Target, a zinc/iron-chelating domain-containing protein from Candidatus Odyssella sp. (the sequence may be one domain of it): MSADPPPPAPGRSCEGCTLCCKIFGIPELEKPRHAWCAHCEIGRGCRIYETRPASCREFVCGWLIDGTVPEHWRPAKSRMVLTTEDGGRRLVINVDGGRLDAWKKPPYYAEIKRMAAAMARSRGQVIVWQGRNAIAVLPDRDKPLGPVAPGQIIVTTERAGPGGGDIDVEVMTAEELAAARR
Starting binder, a 67-residue minibinder: KWYPNPDSKGFEAIDDDGDPISLTFYEMSDEEIEKKLKLLRKEYPNIVSSNADEIDMDKVMKEVFLN

In silico complex, binder last:
């Protein structure tokens, strides 16, 4: 990843929003996930913004860069950070560990289900992270995956089915995945 | 272009039945991931990184919020 992420959408900034400084790990600082960074002035900003590590310089949340995402998805308000993973095949809702039910509240839950439907049409998925617990949000159901322990991975399988592509999402180790195919 | 989750690394493969699979590793170093990939390549020799931006997230958000 280059050090030049997309610019903020017009009129948007991180001013007053610090949630990502809690949710994500920062390897350069040995900051674990779901712990406030020592350099974060919570609700105000990063004290070392201009010299922040590459991990922080390279990160921008979806709300910041996509003006189509409404203002109520600003992480300071929603308590959720929108990201992608797996080359964009997965849209990730990263919920503040202090507000685990935020994703289930109106209007967010209905909007997340619409995201799930839109992602499914493009053969992608939505995952909600409540702290260390993952939930696969599919158009037709919410599938709790439980905690993802160190060494476990999320495995997604697409199969042809009666209604077209069918998606299964599971948590396992690489060793379990390899053994299942033998 | 939406930015990837910094805590994860994704990979894709095709199983013996021709069905696509994807794998997401969390909070692992590149060295640890490579060890796991060496194991998996015995069963999934076609594993590649999920580095392509194949879903237009702007389109997704327009469908959700401007529809």
């Amino acid at each position: 990843m280059s050090a030049d992420p997309p610019p903020p959408a017009p009129g948007r900034s991180c001013e007053g929003c610090t949630l990502c400084c809690k949710i994500f790990g920062i390897p350069e600082l040995e900051k674990p996930r779901h712990a406030w960074c020592a350099h974060c002035e919570i609700g105000r900003g990063c004290r070392i913004y201009e010299t922040r590590p590459a991990s922080c310089r390279e990160f921008v949340c979806g709300w910041l860069i996509d003006g189509t995402v409404p203002e109520h998805w600003r992480p300071a308000k929603s308590r959720m950070v929108l990201t992608t993973e797996d080359g964009g095949r997965r849209l990730v809702i990263n919920v503040d560990g202090g507000r685990l039910d935020a994703w289930k509240k109106p209007p967010y839950y209905a909007e997340i289900k619409r995201m799930a439907a839109a992602m499914a049409r493009s053969r992608g998925q939505v995952i909600v992270w409540q702290g260390r617990n993952a939930i696969a949000v599919l158009p037709d159901r919410d599938k709790p995956l439980g905690p993802v322990a160190p060494g476990q991975i999320i495995v997604t399988t697409e199969r042809a089915g009666p209604g077209g592509g069918d998606i299964d999402v599971e948590v396992m180790t690489a060793e379990e995945l390899a053994a299942a195919r033998r | 272009k939406w930015y990837p989750n910094p805590d994860s690394k994704g990979f894709e493969a095709i199983d013996d039945d021709g069905d696509p699979i994807s794998l997401t590793f969390y909070e692992m170093s590149d060295e640890e991931i490579e060890k796991k990939l060496k194991l998996l390549r015995k069963e999934y020799p076609n594993i590649v990184s999920s580095n392509a931006d194949e879903i237009d997230m702007d389109k997704v958000m327009k469908e959700v919020f401007l529809n």

The binder meets the target along three stretches. Its N-terminal loop places W2 among the target's G62, I65, V69 and L91, and runs on past T84 and E85. Its second strand, residues 20 to 26, pairs backbone to backbone with the target strand around I154, T156 and E158. Its two helices cover other ground: helix 1 lies against A174, L177 and A178, while helix 2 reaches T68, M115 and M119. Both the structures and the outcomes below are computed by a prediction model, not measured, and real binding may differ. Each mutant is compared with the template, meaning the best design so far.

Predict the outcome of N5E + D58N on complex formation with the target. In the template, loop residue N5 pairs with T84 through its backbone and hydrogen-bonds to the target's N94. D58, in helix 2, sits near the target's D66, a like charge.
Result: Complex formation is predicted to be unaffected, so the template stays. E5 gains a salt bridge with the target's R33 but comes close to E85, and N58 now hydrogen-bonds to D66 and T68. Attraction to R33 and repulsion from E85 may roughly cancel.

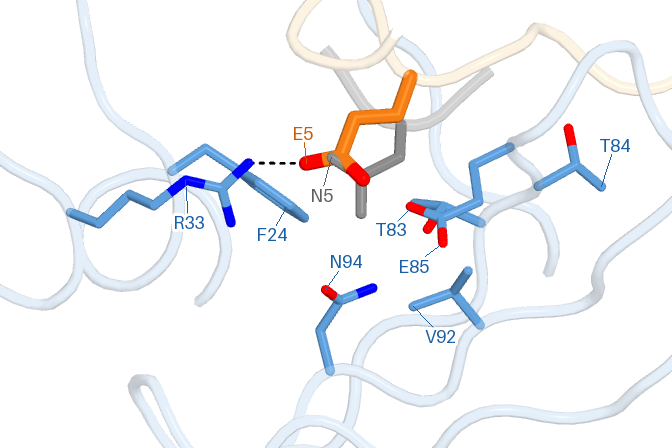
Close-up of the binder's N5E change, old side chain gray and new one orange, with target residues including R33, T84, E85 and N94 in blue. Dashes in these pictures mark polar contacts in a single prediction; some don't hold up in repeat predictions, and the text doesn't count them.

Estimate whether E12Q + L23F improves, impairs, or maintains binding. E12, in strand 1, makes only slight contact with the target's R89. L23, in strand 2, lies against I153, V155 and L177.
Result: Likely maintains; the template is kept. Q12 still grazes R89 and now D86, while F23 keeps I153 and L177 but loses V155. Both side chains at 23 are large and hydrophobic, which may be why the swap costs little.

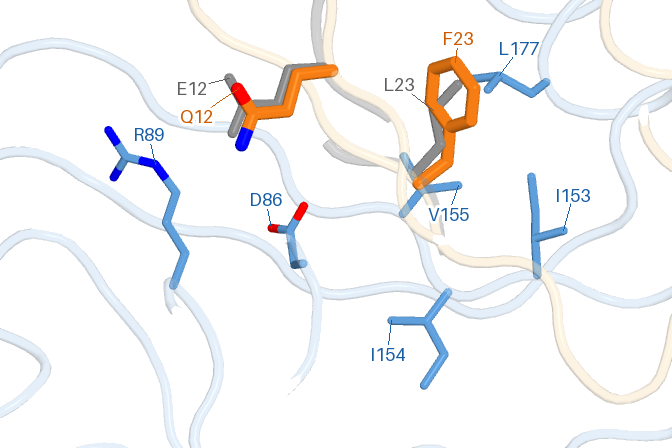
Close-up of the binder's L23F and E12Q changes, with target residues including D86, R89, I153, V155 and L177.

Does predicted binding survive I55N + L66H intact? Loop residue I55 rests against the target's G88, R89, M119 and S122. L66, near the end of helix 2, touches T68.
Result: Yes, intact by prediction, and the template does not move. N55 keeps only G88, adding a hydrogen bond to its backbone, and H66 still touches T68. The new hydrogen bond may make up for the lost hydrophobic contact with M119.

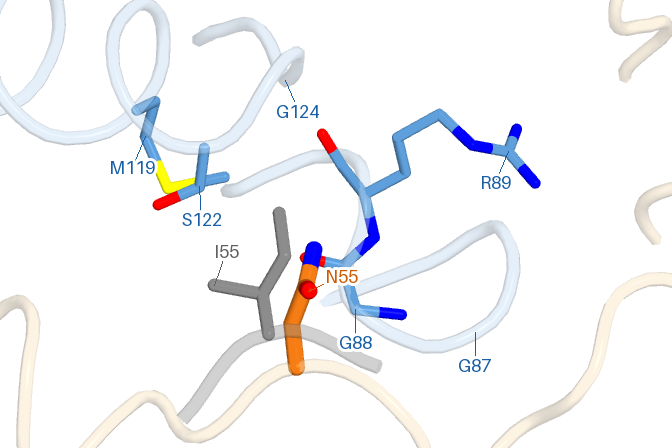
Close-up of the binder's I55N change, with target residues including G88, R89, M119 and S122.

Predict the outcome of P4D + S22T on complex formation with the target. P4, in the N-terminal loop, only grazes the target's T84. S22, in strand 2, pairs with T156 through its backbone.
Result: Complex formation is predicted to be favoured, and this mutant becomes the template. D4 hydrogen-bonds to T84 and to the backbone of E85, G87 and G88. T22 keeps the backbone pairing, adds a hydrogen bond to T156 and touches R89. A likely reason is that aspartate's polar side chain can form hydrogen bonds that proline's cannot, though the two changes are not tested apart.

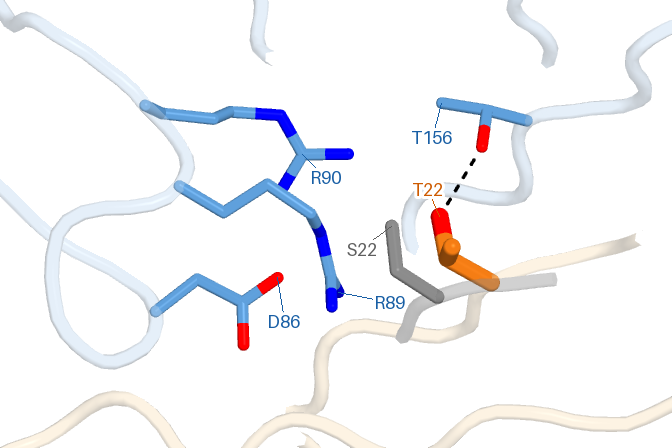
Close-up of the binder's S22T change, with target residues D86, R89, R90 and T156.

Estimate whether I21N + E63Q improves, impairs, or maintains binding. I21, in strand 2, lies against the target's T157. E63, in helix 2, forms a salt bridge with R121.
Result: Likely impairs, so the template stays as it is. N21 still touches T157 and hydrogen-bonds to it; Q63 holds R121 by a hydrogen bond and also touches A118. Losing the charge pair with R121 may contribute, but the contacts do not show which change matters more.

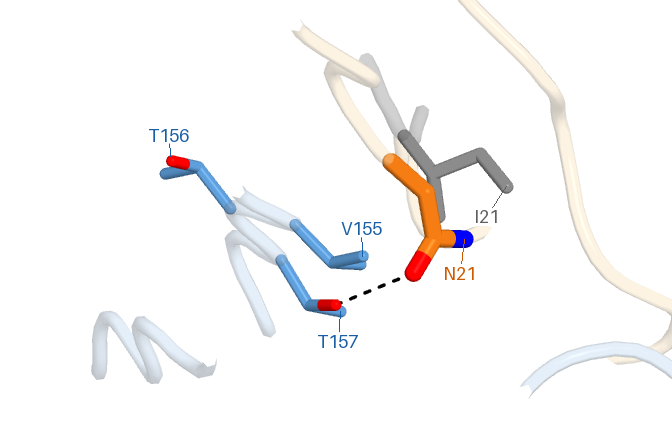
Close-up of the binder's I21N change, with target residues V155, T156 and T157.

Does predicted binding survive E43L + D58S intact? E43, in helix 1, touches the target's A178 and R181, hydrogen-bonds to R181 through its backbone and forms a salt bridge with R182. D58 again sits near the like-charged D66.
Result: Yes, intact by prediction, with no change of template. L43 keeps only A178, and S58 makes just slight contact with D66. Elsewhere, the binder's D16 loses its salt bridge with R181. Removing the like charge at 58 may offset some of these losses.

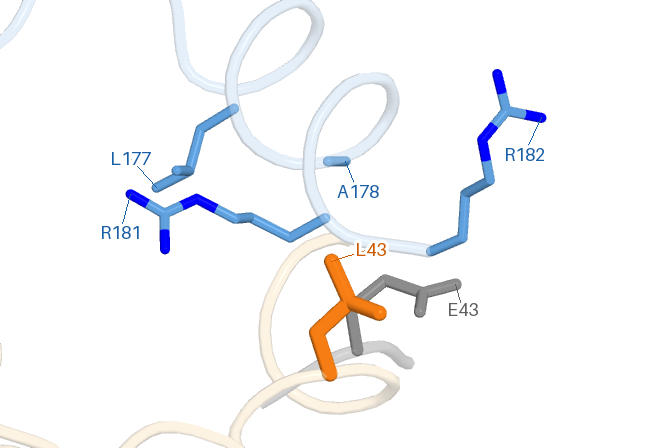
Close-up of the binder's E43L change, with target residues L177, A178, R181 and R182.

Predict the outcome of L23I + F65L on complex formation with the target. L23 lies against I153 and L177. F65, in helix 2, covers a broad patch of the target: T68, V69, P70, W73, E111 and M115.
Result: Complex formation is predicted to be unaffected; the template holds. I23 keeps both of its contacts, as expected of a side chain equally hydrophobic. L65 is left only grazing T68 and P70, and the contacts do not explain why so large a loss costs so little.

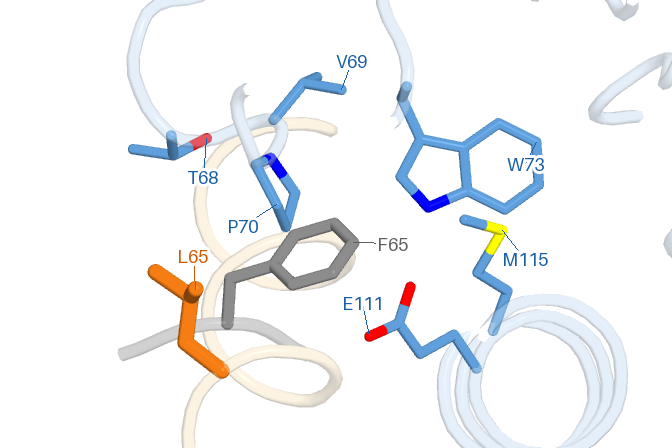
Close-up of the binder's F65L change, with target residues T68, V69, P70, W73, E111 and M115.

Estimate whether K1R + E43L improves, impairs, or maintains binding. K1, at the start of the chain, grazes the target's P6 and I65. E43 makes the contacts with A178, R181 and R182 described above.
Result: Likely maintains, and the template is unchanged. R1 grazes the same two residues and keeps the positive charge. L43 stays against A178 and R181 but gives up the salt bridge with R182, so that charge pair may add little here.

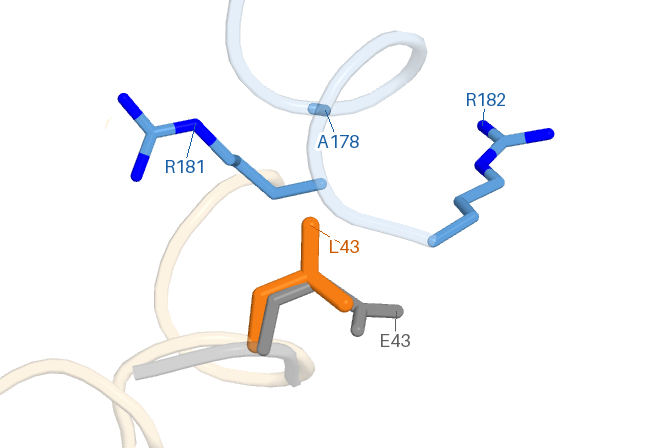
Close-up of the binder's E43L change, with target residues A178, R181 and R182.

Does predicted binding survive K9R + L66I intact? K9, in strand 1, has no steady contact with the target. L66 touches T68.
Result: Yes, intact by prediction; the template carries on. R9 also finds no steady partner, and I66 keeps T68. Both changes preserve the character of the side chain, charged at 9 and hydrophobic at 66, which probably explains the small effect.

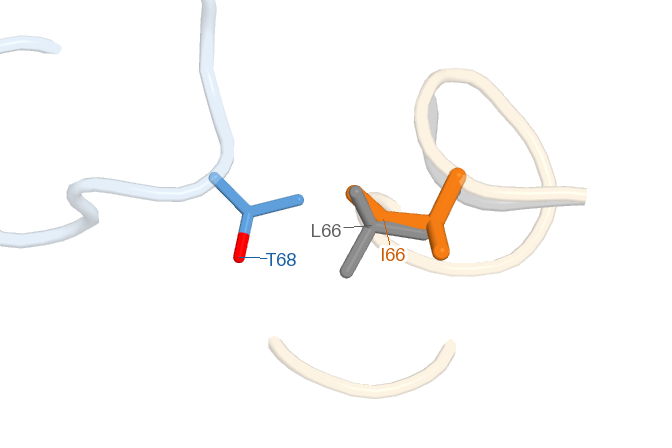
Close-up of the binder's L66I change, with target residue T68.

Predict the outcome of F25I + L40Y on complex formation with the target. F25, in strand 2, lies against the target's I153. L40, in helix 1, nestles among A174, L177 and A178.
Result: Complex formation is predicted to be strongly disfavoured, and the template is retained. I25 loses steady contact with the target. Y40 keeps A174 and reaches I153, but leaves L177 and A178. Lost hydrophobic contact at both positions is a plausible cause; their shares cannot be separated.

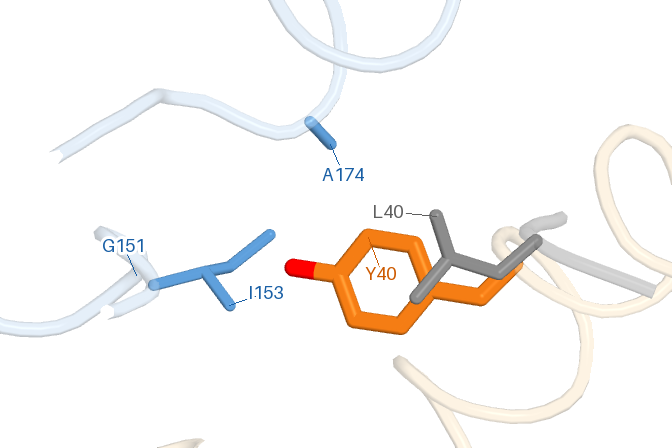
Close-up of the binder's L40Y change, the old binder laid onto the new pose, with target residues G151, I153 and A174.

Estimate whether Y44F + D58H improves, impairs, or maintains binding. Y44, in the loop after helix 1, rests against the target's L177 and R181. D58 faces D66.
Result: Likely maintains, leaving the template in place. F44 keeps both contacts, and H58 touches D66 and hydrogen-bonds to it. The aromatic ring seems to be enough at 44, without the hydroxyl.

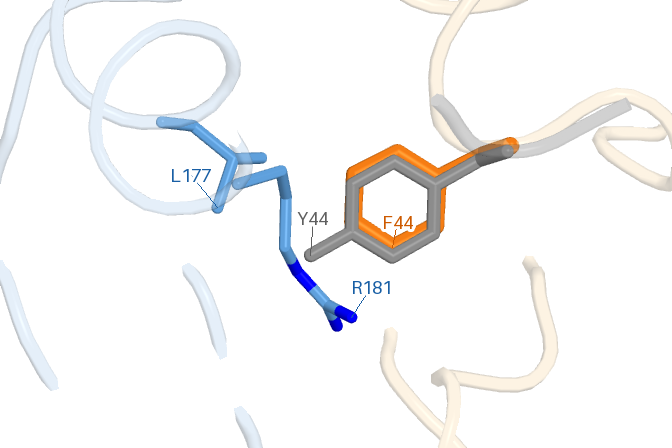
Close-up of the binder's Y44F change, with target residues L177 and R181.

Does predicted binding survive F25K + Y44H intact? F25 lies against I153, and Y44 against L177 and R181.
Result: No, it weakens greatly by prediction, and the template stays. K25 has no steady contact, H44 only grazes A180, and the whole binder shifts on the target. Putting a charged side chain where a hydrophobic one met I153 may be part of the cause, but H44 loses its contacts too.

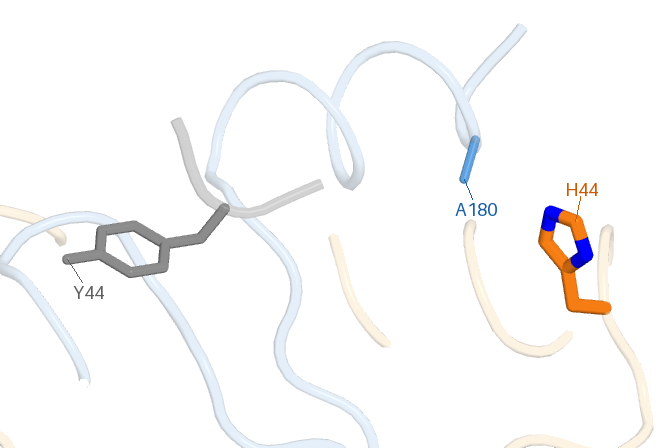
Close-up of the binder's Y44H change, the old binder laid onto the new pose, with target residue A180.

Predict the outcome of Y3Q + P20R on complex formation with the target. Y3, in the N-terminal loop, touches the target's E58, F59 and T83, and its backbone hydrogen-bonds with T84. P20, at the start of strand 2, touches E158 and pairs with it through the backbone.
Result: Complex formation is predicted to be favoured, and this mutant becomes the new template. Q3 keeps F59 and the backbone bonds to T84, trading E58 and T83 for the target's P6. R20 keeps its backbone pairing and adds a salt bridge with E158, despite lying near the like-charged R89 and R123. That opposite-charge pair is a likely contributor, though Y3Q may share the credit.

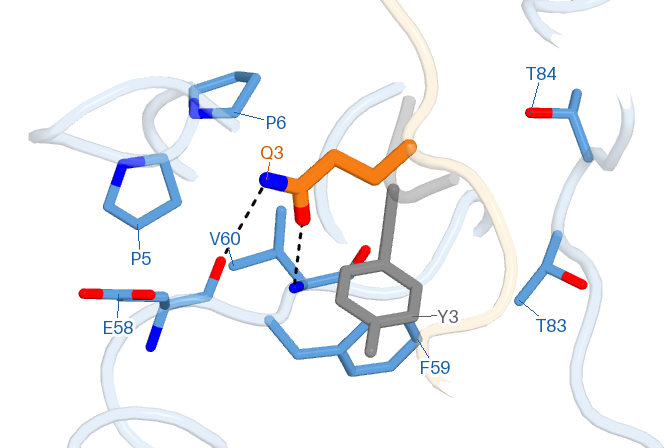
Close-up of the binder's Y3Q change, with target residues including P6, E58, F59, T83 and T84.

Estimate whether D7N + I21V improves, impairs, or maintains binding. D7, in the N-terminal loop, hydrogen-bonds to the backbone of the target's G25 and forms a salt bridge with R33. I21 lies against T157.
Result: Likely maintains, so the template remains. N7 loses the charge pair but keeps the hydrogen bond to G25 and its contact with R33, which may be why little changes. V21 grazes V155, T156 and T157.

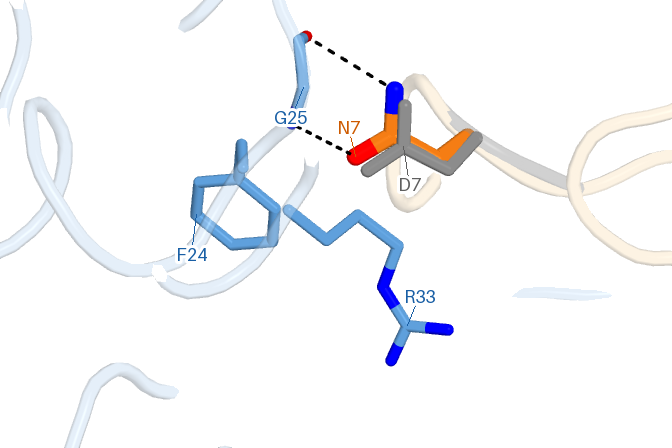
Close-up of the binder's D7N change, with target residues F24, G25 and R33.

Does predicted binding survive F25Q + Y26D intact? F25 lies against I153. Y26, beside it in strand 2, hydrogen-bonds to E85 and R90 and rests against E85, W129 and I154.
Result: No, it weakens greatly by prediction, and the template is not replaced. Q25 still touches I153, but D26 loses W129, I154 and R90 and is left near E85. Repulsion between those two negative charges probably adds to the loss.

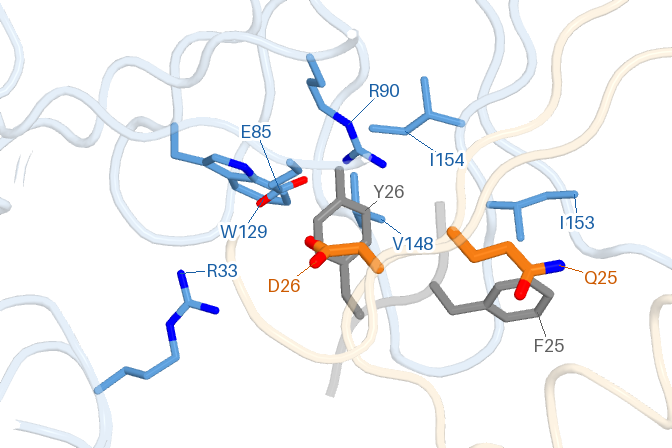
Close-up of the binder's Y26D and F25Q changes, with target residues including E85, R90, W129, I153 and I154.

The best design overall is therefore the Y3Q + P20R mutant, which also carries P4D and S22T. It is predicted to bind better than the starting design.
Best binder: KWQDNPDSKGFEAIDDDGDRITLTFYEMSDEEIEKKLKLLRKEYPNIVSSNADEIDMDKVMKEVFLN

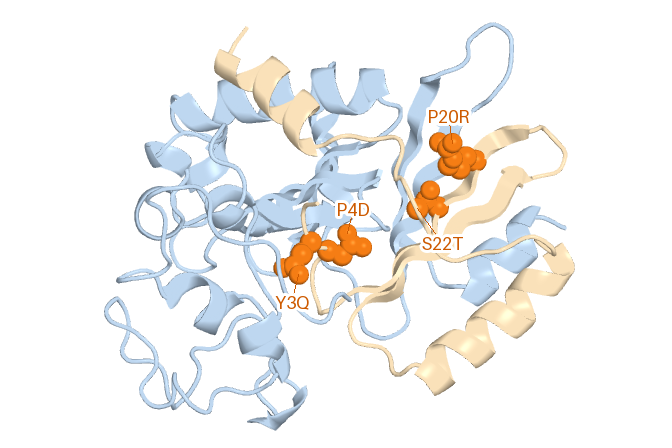
The whole final complex, target pale blue and binder pale orange, with the side chains that differ from the start as orange spheres.

What does this target want from a binder? The predictions favor a polar N-terminal loop beside T84 to G88, where D4 can hydrogen-bond, and a strand that pairs with I154 to E158. At the start of that strand they favor a positive charge facing E158. Each of these gains arrives with a second change, so the credit stays shared.

Within the strand, the predictions favor keeping F25 against I153 and Y26 between E85 and W129. Isoleucine, lysine and glutamine at 25 all appear in mutants predicted to be far worse, though always with a partner change. A negative charge at 26, next to E85, looks best avoided. Position 23 accepts leucine, phenylalanine or isoleucine, so it seems to need only a large hydrophobic side chain. Position 21 accepts valine, while asparagine there appears only in a weaker mutant alongside E63Q.

On the helix side, an aromatic ring suits 44, and leucine at 40 looks worth keeping. Positions 43, 58 and 66 tolerate quite different side chains, so they offer room to vary but no predicted gain so far. W2 and M61 touch many target residues but are never changed here, so their importance remains an expectation.